How does a small protein get a grip on a surface that is part oily and part polar? Our target, the N-acyl amino acid synthase FeeM domain-containing protein from an unclassified Flammeovirga, offers a site where aromatic and aliphatic side chains lie among charges and backbone amides. Covering the oily parts is favorable, but any polar group buried along the way needs a partner to replace the water it loses.

Here is the target: MTQNVSIDILNKNQLSDLYDFVYKQYVESGLANKNSKKKIQSAIRIDQLDNTCIFVAKHNEKIVGTVSVTYDQSNTNSQLPNEPLFPDEFSKIHKTSSPVCNGWRVAIDRNFSSGFILYKSLILKVVQHALNRGHKNTYIVTTSPQSRVYRKMFDVNIISNKMVSGVDFYGNDTPLSLMEIDLKKMEEYLTKK

And here is our starting minibinder, 85 residues long: MVEPSDAVIDIYFEYGDDVVEAVEKGDYEKLKKIVKEAIKKIRELVEKKGDEYAKEILKELKNPDKDGNPEEFLRIMADVYKNMF

Structure prediction before any mutation:
């Protein structure tokens, strides 16, 4: 990192700051519509459970980036964050690839000059966390154009593509891709010289 | 806003590791050289193929006819990843 940036797991008493940051970045990037609550509502419900790890990057005590990973819990029917977007596909994934994890909620301050490096550093934190918990793959949803970037970085398996409407943080019909990504291959890419 | 083409994505990944290395080492002169080369290829996409995303990149740079500001290019490069779910 060329700037004084730290990446740590978010303390739950900082969730309000996280929600403000994600909302701002998603609205500024067109991923979410403005709303009177200034929050992405679905994320609040998910964080009431204890199966999500939130990594936060700070520069000068301000959040400049974040990424989350959510894990299956044994003996529960809790949905993973991206599952409502691809319910039939996740139903099959749970049957064949348990335990499942879902990398999600990526936000990078667009005005942070080292955002590309920060993005890679944040993703590596998720990859290592999931590998340490014994996962082989992670499941991610991106816009379909963004899935091409993931294919360049990683050896991804595109599970499904669909047009989605009415999601909390999209104002219009949005083409989405569900990907399965090998965590070891992600780690190899993110740590090579 | 238009979507990045495979050609634009290829340019970013052609230089991506060198950009990260130059930033980590604080090698500003190497960083300027890499960014200059990448912008040259982006201009070629506009001139030869009319690439719409490459046109938007050039519009966002404050000095599109010069080497460009390396920090601004790095910020624009992050838009390829976009914030996501």
């Amino acid at each position: 990192m060329t700037q004084n940036v730290s990446i740590d797991i978010l303390n739950k008493n900082q969730l309000s700051d996280l929600y403000d940051f994600v909302y701002k970045q998603y609205v500024e990037s067109g991923l979410a519509n403005k709303n009177s609550k200034k929050k992405i509502q679905s994320a609040i419900r998910i964080d009431q459970l204890d199966n999500t790890c939130i990594f936060v990057a700070k520069h000068n005590e301000k959040i400049v980036g974040t990424v989350s990973v959510t894990y299956d819990q044994s003996n529960t029917n809790s949905q993973l964050p991206n599952e409502p977007l691809f319910p039939d596909e996740f139903s099959k994934i749970h049957k064949t690839s348990s335990p499942v994890c879902n990398g999600w909620r990526v936000a990078i301050d667009r005005n942070f000059s080292s955002g590309f490096i920060l993005y890679k550093s944040l993703i590596l934190k998720v990859v290592q966390h999931a590998l340490n918990r014994g996962h082989k793959n992670t499941y991610i949803v991106t816009t379909s154009p963004q899935s091409r970037v993931y294919r360049k970085m990683f050896d991804v398996n595109i599970i499904s593509n669909k047009m989605v409407s009415g999601v909390d943080f999209y104002g219009n019909d949005t083409p989405l891709s569900l990907m399965e990504i090998d965590l070891k291959k992600m780690e190899e890419y993110l740590t090579k010289k | 806003m238009v979507e990045p083409s495979d050609a634009v994505i290829d340019i970013y990944f052609e230089y991506g590791d060198d950009v990260v290395e130059a930033v980590e080492k604080g090698d500003y002169e190497k960083l300027k050289k890499i960014v200059k080369e990448a912008i040259k290829k982006i201009r070629e996409l506009v001139e030869k193929k009319g690439d719409e995303y490459a046109k938007e990149i050039l519009k966002e740079l404050k000095n599109p006819d010069k080497d460009g500001n390396p920090e601004e290019f790095l910020r624009i490069m992050a838009d390829v990843y976009k914030n996501m779910f």

Nothing here is measured: the structures and binding effects are a prediction model's guesses, presumably sensible ones. We compare each variant with the template, the best design so far, from which it is made.

## Variant 1: D6N, E71G, M77L

We begin with D6N in helix 1 and E71G and M77L in helix 4, and the variant is predicted to bind worse. Two negative charges disappear, but neither this variant nor the starting design docks convincingly, so we have no contacts to explain the result.

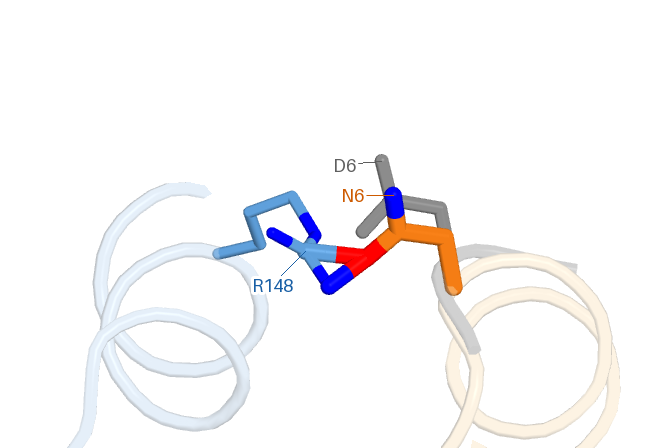
D6N near target R148, with the old binder laid onto the new pose; old side chains are gray, new ones orange and target residues blue. The close-ups each come from a single predicted structure, whose polar contacts are dashed; the text counts only contacts that most of the models share.

## Variant 2: F13R, D17E, D79P, F85Y

Next come F13R and D17E in helix 1, D79P in helix 4 and F85Y at the chain's end. Predicted binding is again worse. Proline can disrupt a helix, but with the binder's placement still uncertain, that is only a possibility.

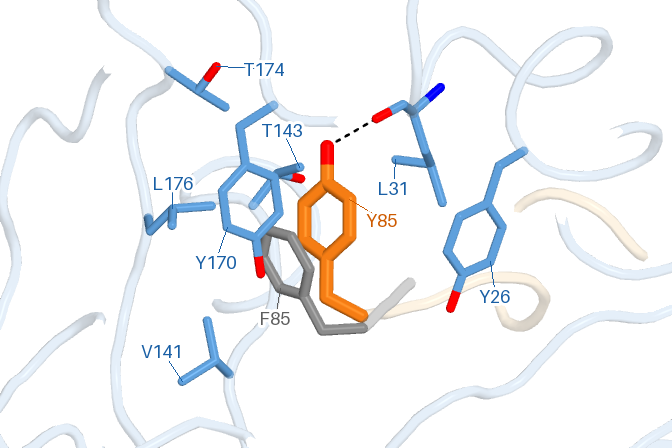
F85Y among target residues including Y26, L31 and Y170.

## Variant 3: D10G

On its own, D10G in helix 1 is also predicted to bind worse. Glycine removes a charge and may loosen the helix, though there is no trustworthy interface to inspect. The starting design remains our template.

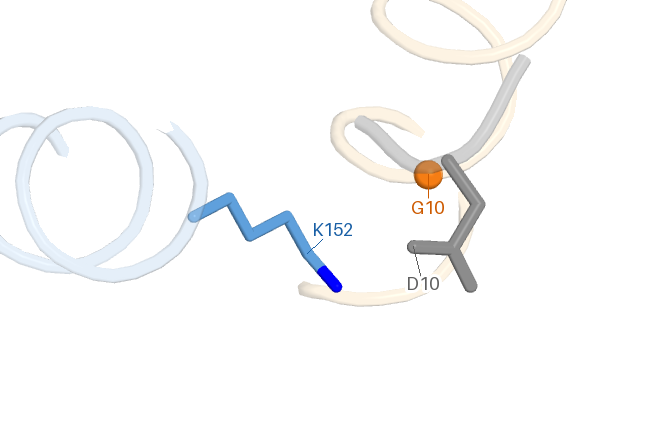
D10G beside target K152.

## Variant 4: G16I, A20 from V20, M84Y, F85H

Now take G16I and V20A in helix 1, with M84Y and F85H in the C-terminal tail. This variant is predicted to bind far better and becomes the template.

For the first time we have a pose worth reading. On the helix, I16 rests against target F116, and A20 against target I117. In the tail, Y84 nestles among target V106, I140, T142 and Y150 and hydrogen-bonds to that tyrosine, while its backbone bonds to target Y26 and V106. Binder H85 meets the target's aromatic Y26, W104 and F169, hydrogen-bonds to Y26, and uses its backbone to engage target N82 and R105.

The tail seems to answer our opening problem, covering oily surface while pairing polar groups. Still, the four mutations arrive together, so they share the credit.

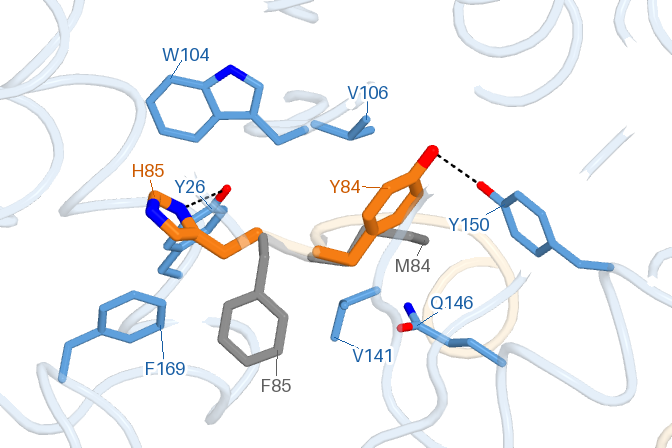
M84Y and F85H with target Y26, W104, V106, Y150 and F169.

## Variant 5: E3N, E21H, N83T, H85L

Combining E3N near the N-terminus, E21H in helix 1, and N83T and H85L in the tail makes predicted binding far worse. The binder no longer has a reliable placement.

In the template, E3 forms a salt bridge with target R148, N83 hydrogen-bonds to the backbone of target I108, and E21 has no lasting partner. Leucine cannot reproduce the side-chain hydrogen bond from H85 to target Y26. Several polar losses may be adding up.

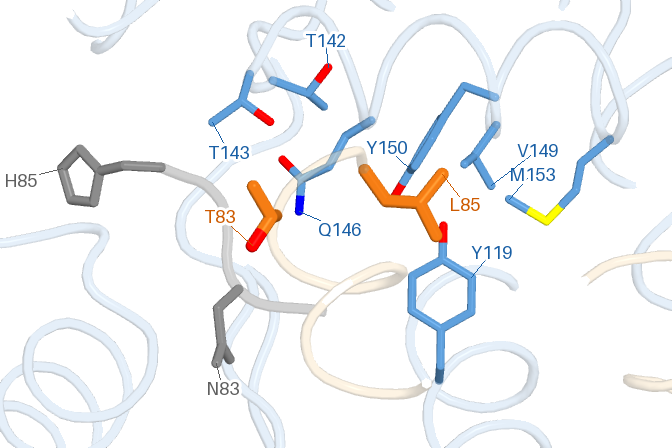
H85L and N83T laid onto the template's pose, near target T142, Q146 and Y150.

## Variant 6: E3K, E21D, V80F, Y81R

With E3K, E21D, V80F at the end of helix 4 and Y81R just beyond it, the design is predicted to bind much worse, and its pose becomes uncertain. Lysine puts a positive charge where E3 pairs with target R148. Phenylalanine adds bulk where V80 touches target V149, and arginine replaces a ring lying against target G115, F116 and Y119. Any of these could be responsible.

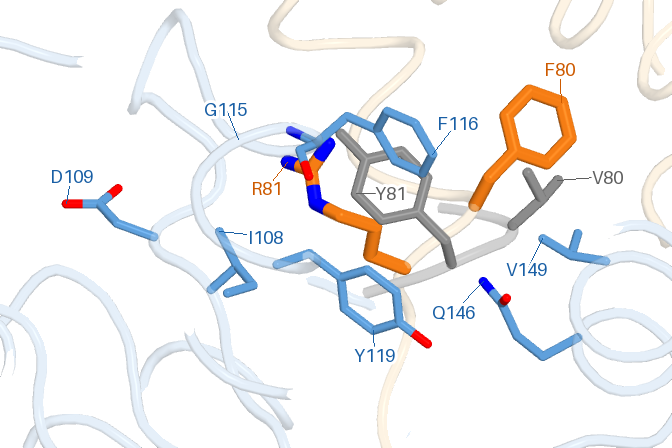
Y81R and V80F with target G115, F116, Y119 and V149.

## Variant 7: I76W, D79Y, Y84W

Here we place I76W and D79Y in helix 4 and Y84W in the tail. The variant is predicted to bind better, and all three mutations carry forward.

W84 keeps the tyrosine's partners and also reaches target G103 and W104, suggesting that the larger ring fills the pocket more fully. Position 79 trades a salt bridge with target R110 for contact with target Q146 and V149, including a hydrogen bond from its backbone to Q146. W76 finds no consistent partner on the target. The added packing plausibly outweighs the losses, which include the bridge from binder E3 to target R148.

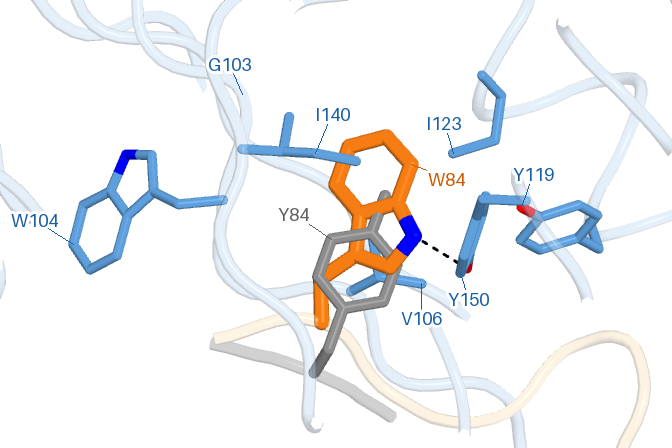
Y84W with target G103, W104, V106, I140 and Y150.

## Variant 8: D17N, A20V, K82L

What about D17N and A20V in helix 1, plus K82L in the tail? Predicted binding is far worse.

L82 finds oily company in target I108, F116 and Y119, where lysine touches Q146, and V20 keeps alanine's neighbors. But N17 loses the salt bridge to target K120, and binder V23 and E24 lose their packing against target S113 and I117. Perhaps helix 1 gives up more than the tail gains.

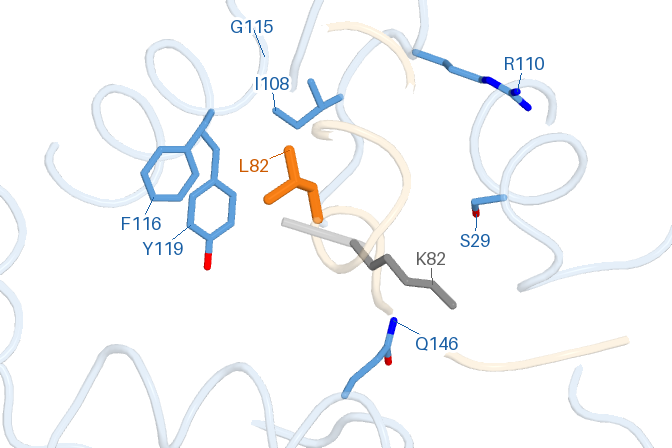
K82L with target I108, F116, Y119 and Q146.

## Variant 9: R75M

A single mutation in helix 4, R75M, leaves the design predicted to bind far worse. Arginine only grazes target R110 and N111, whereas methionine settles against R110. Elsewhere, though, binder Y79 loses its hydrogen bond to target Q146 and its contact with target V149, and binder Y81 leaves target Y119. The damage may be indirect, and these contacts hardly explain its size.

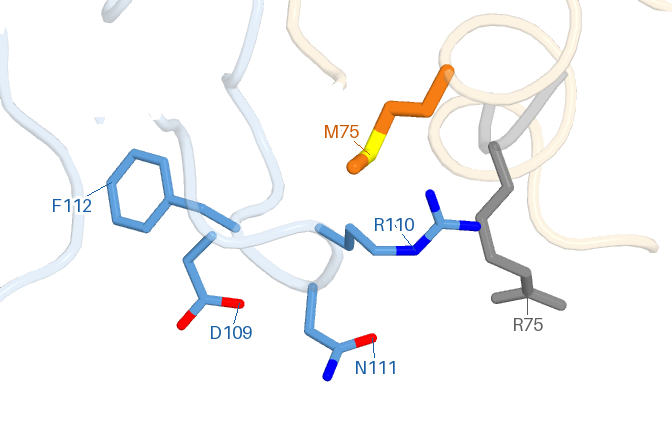
R75M beside target D109, R110, N111 and F112.

## Variant 10: Y81G, K82P, W84D

We now rewrite the tail with Y81G, K82P and W84D, and predicted binding is about the same. The template stays.

The pose shifts. P82 takes over target F116 and Y119 from the missing Y81 ring and also touches target V149 and M153. D84 leaves the tryptophan's pocket for hydrogen bonds to target S29 and the I108 backbone, plus a salt bridge with target R110. A different arrangement apparently compensates for losing two aromatic rings.

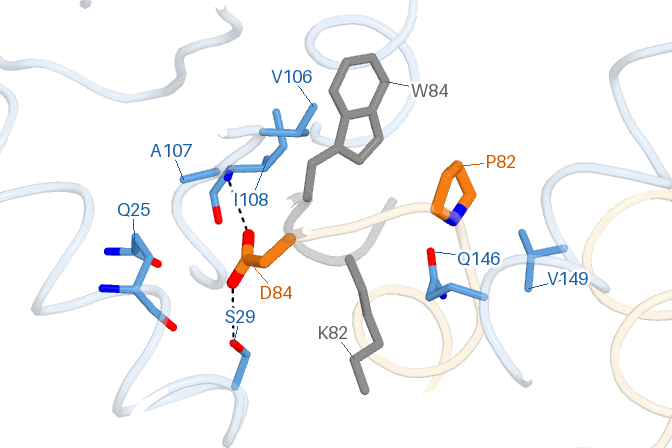
W84D and K82P, with the old binder laid onto the new pose, near target S29, I108, Q146 and V149.

## Variant 11: F13Q, V23L, R75Y, Y81V

Put F13Q and V23L in helix 1, R75Y in helix 4 and Y81V in the tail, and the prediction is for much worse binding, with no dependable pose. In the template, F13 covers target V149, K152 and M153, V23 touches target S113, and Y81 lies across the patch around target F116. Polar glutamine and small valine are probably poor substitutes for those rings, though the other two mutations may contribute.

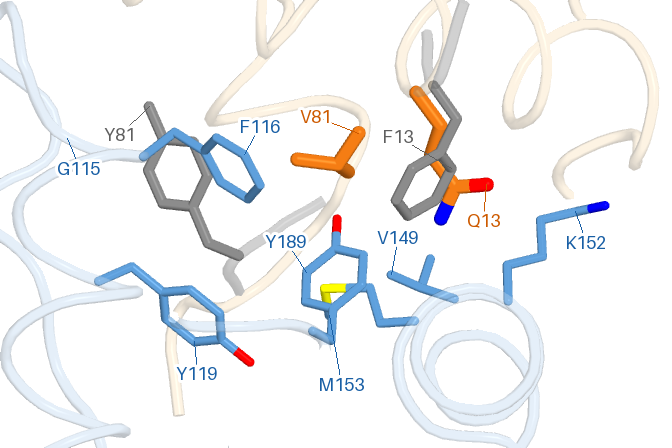
Y81V and F13Q laid onto the template's pose, with target F116, Y119, V149 and M153.

## Variant 12: K82P

The tail mutation K82P returns alone, and the variant is predicted to bind better. It becomes the template.

Proline keeps lysine's contact with target Q146 and adds target Y150. Its neighbors adjust: the backbone hydrogen bond to target Q146 passes from binder Y79 to N83, and Y79 now bonds to the backbone of target P145. Because proline restricts the backbone, it may hold the tail in a shape that suits the site. This time we can credit one mutation.

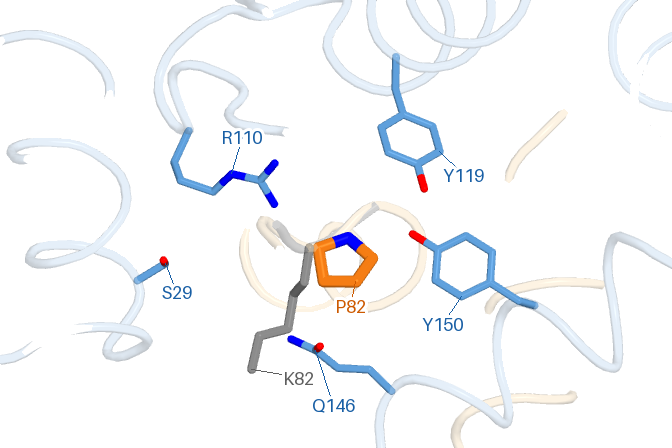
K82P with target Y119, Q146 and Y150.

## Variant 13: V23A, E24L, N83Y

V23A and E24L in helix 1, together with N83Y in the tail, give worse predicted binding. A23 still touches target S113, but L24 loses glutamate's hydrogen bonds to target T2 and S114. Binder N83 bonds to target S29, R110 and the backbones of Q25 and I108; tyrosine spreads over more surface but makes none of those bonds. Either polar loss could matter.

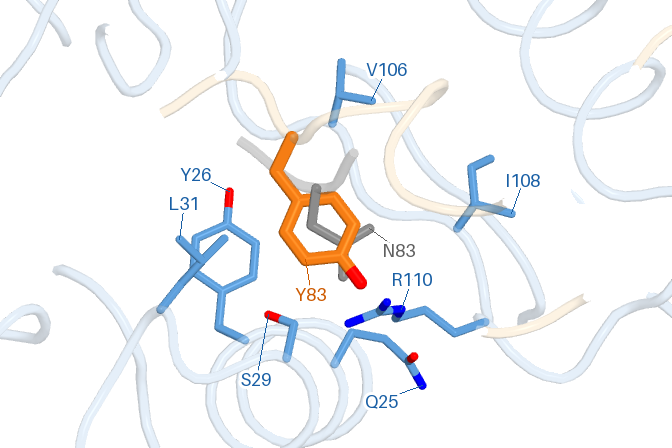
N83Y with target Q25, S29, I108 and R110.

## Variant 14: N83Y

Taken by itself, N83Y is likewise predicted to bind worse. The ring lies against target Y26, L31, V106 and A107, but asparagine's hydrogen bonds are gone. Binder W84 also loses contact with target T142, and binder H85 its hydrogen bond to target Y26. We can infer that a small polar amide suits this spot better than a bulky ring.

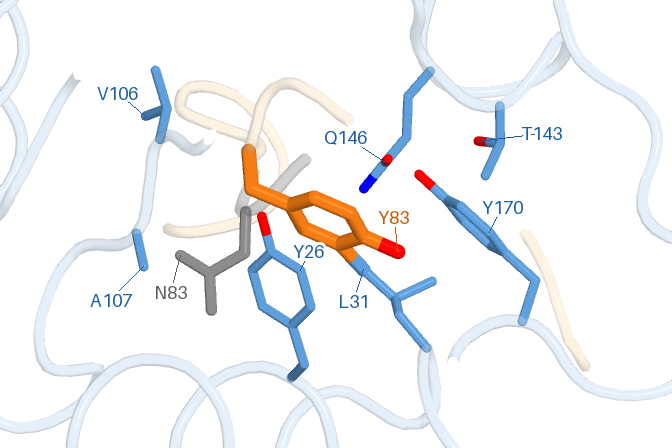
N83Y with target Y26, L31, V106 and A107.

## Variant 15: S5A, A78V, Y79F, Y81F

This variant carries S5A near the N-terminus, A78V and Y79F in helix 4, and Y81F in the tail. It is predicted to bind far worse and cannot be placed reliably.

Phenylalanine lacks the hydroxyl through which Y79 bonds to the backbone of target P145. Binder A78 and Y81 both offer backbone hydrogen bonds to target R110, which altered side chains might disturb, while S5 only brushes target R148. We cannot separate these effects.

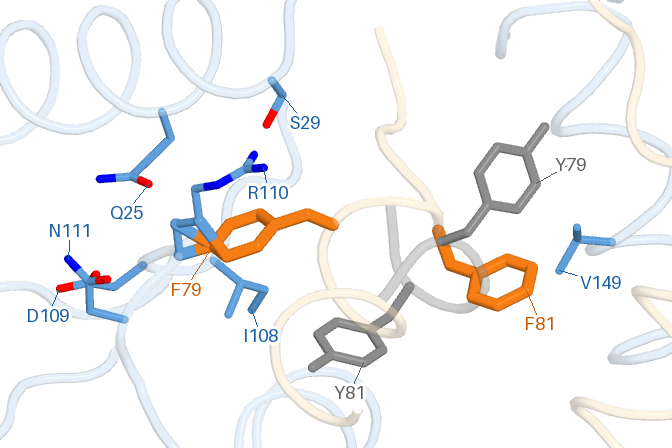
Y81F and Y79F laid onto the template's pose, near target S29, I108 and R110.

## What the target asks of a binder

The best design is variant 12, predicted to bind far better than the start, with a confidently modelled interface. It carries G16I, V20A, I76W, D79Y, K82P, M84W and F85H.

Its sequence is: MVEPSDAVIDIYFEYIDDVAEAVEKGDYEKLKKIVKEAIKKIRELVEKKGDEYAKEILKELKNPDKDGNPEEFLRWMAYVYPNWH

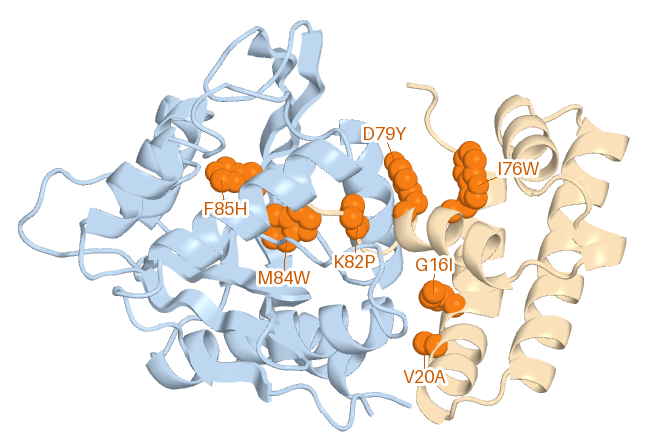
The final complex, with the target pale blue, the binder pale orange and side chains that differ from the start as orange spheres.

The predictions favor a tail that combines packing with hydrogen bonding. That means proline at 82, a small polar amide at 83, a large aromatic at 84 for the pocket around target V106 and Y150, and a polar ring at 85 beside target Y26. Tyrosines at 79 and 81 extend the contact, although the evidence for them, and for 84 and 85, comes from combined mutations.

Helix 1 supplies the other grip. Binder F13, I16 and A20 cover oily surface around target M153, F116 and I117, while binder D6, D10 and D17 pair with target R148, K152 and K120, and binder E24 adds hydrogen bonds.

The predictions argue against methionine at 75, and against removing interface rings unless a rearranged tail compensates. They also discourage trading a well-partnered polar side chain, such as binder N83, for extra oily contact.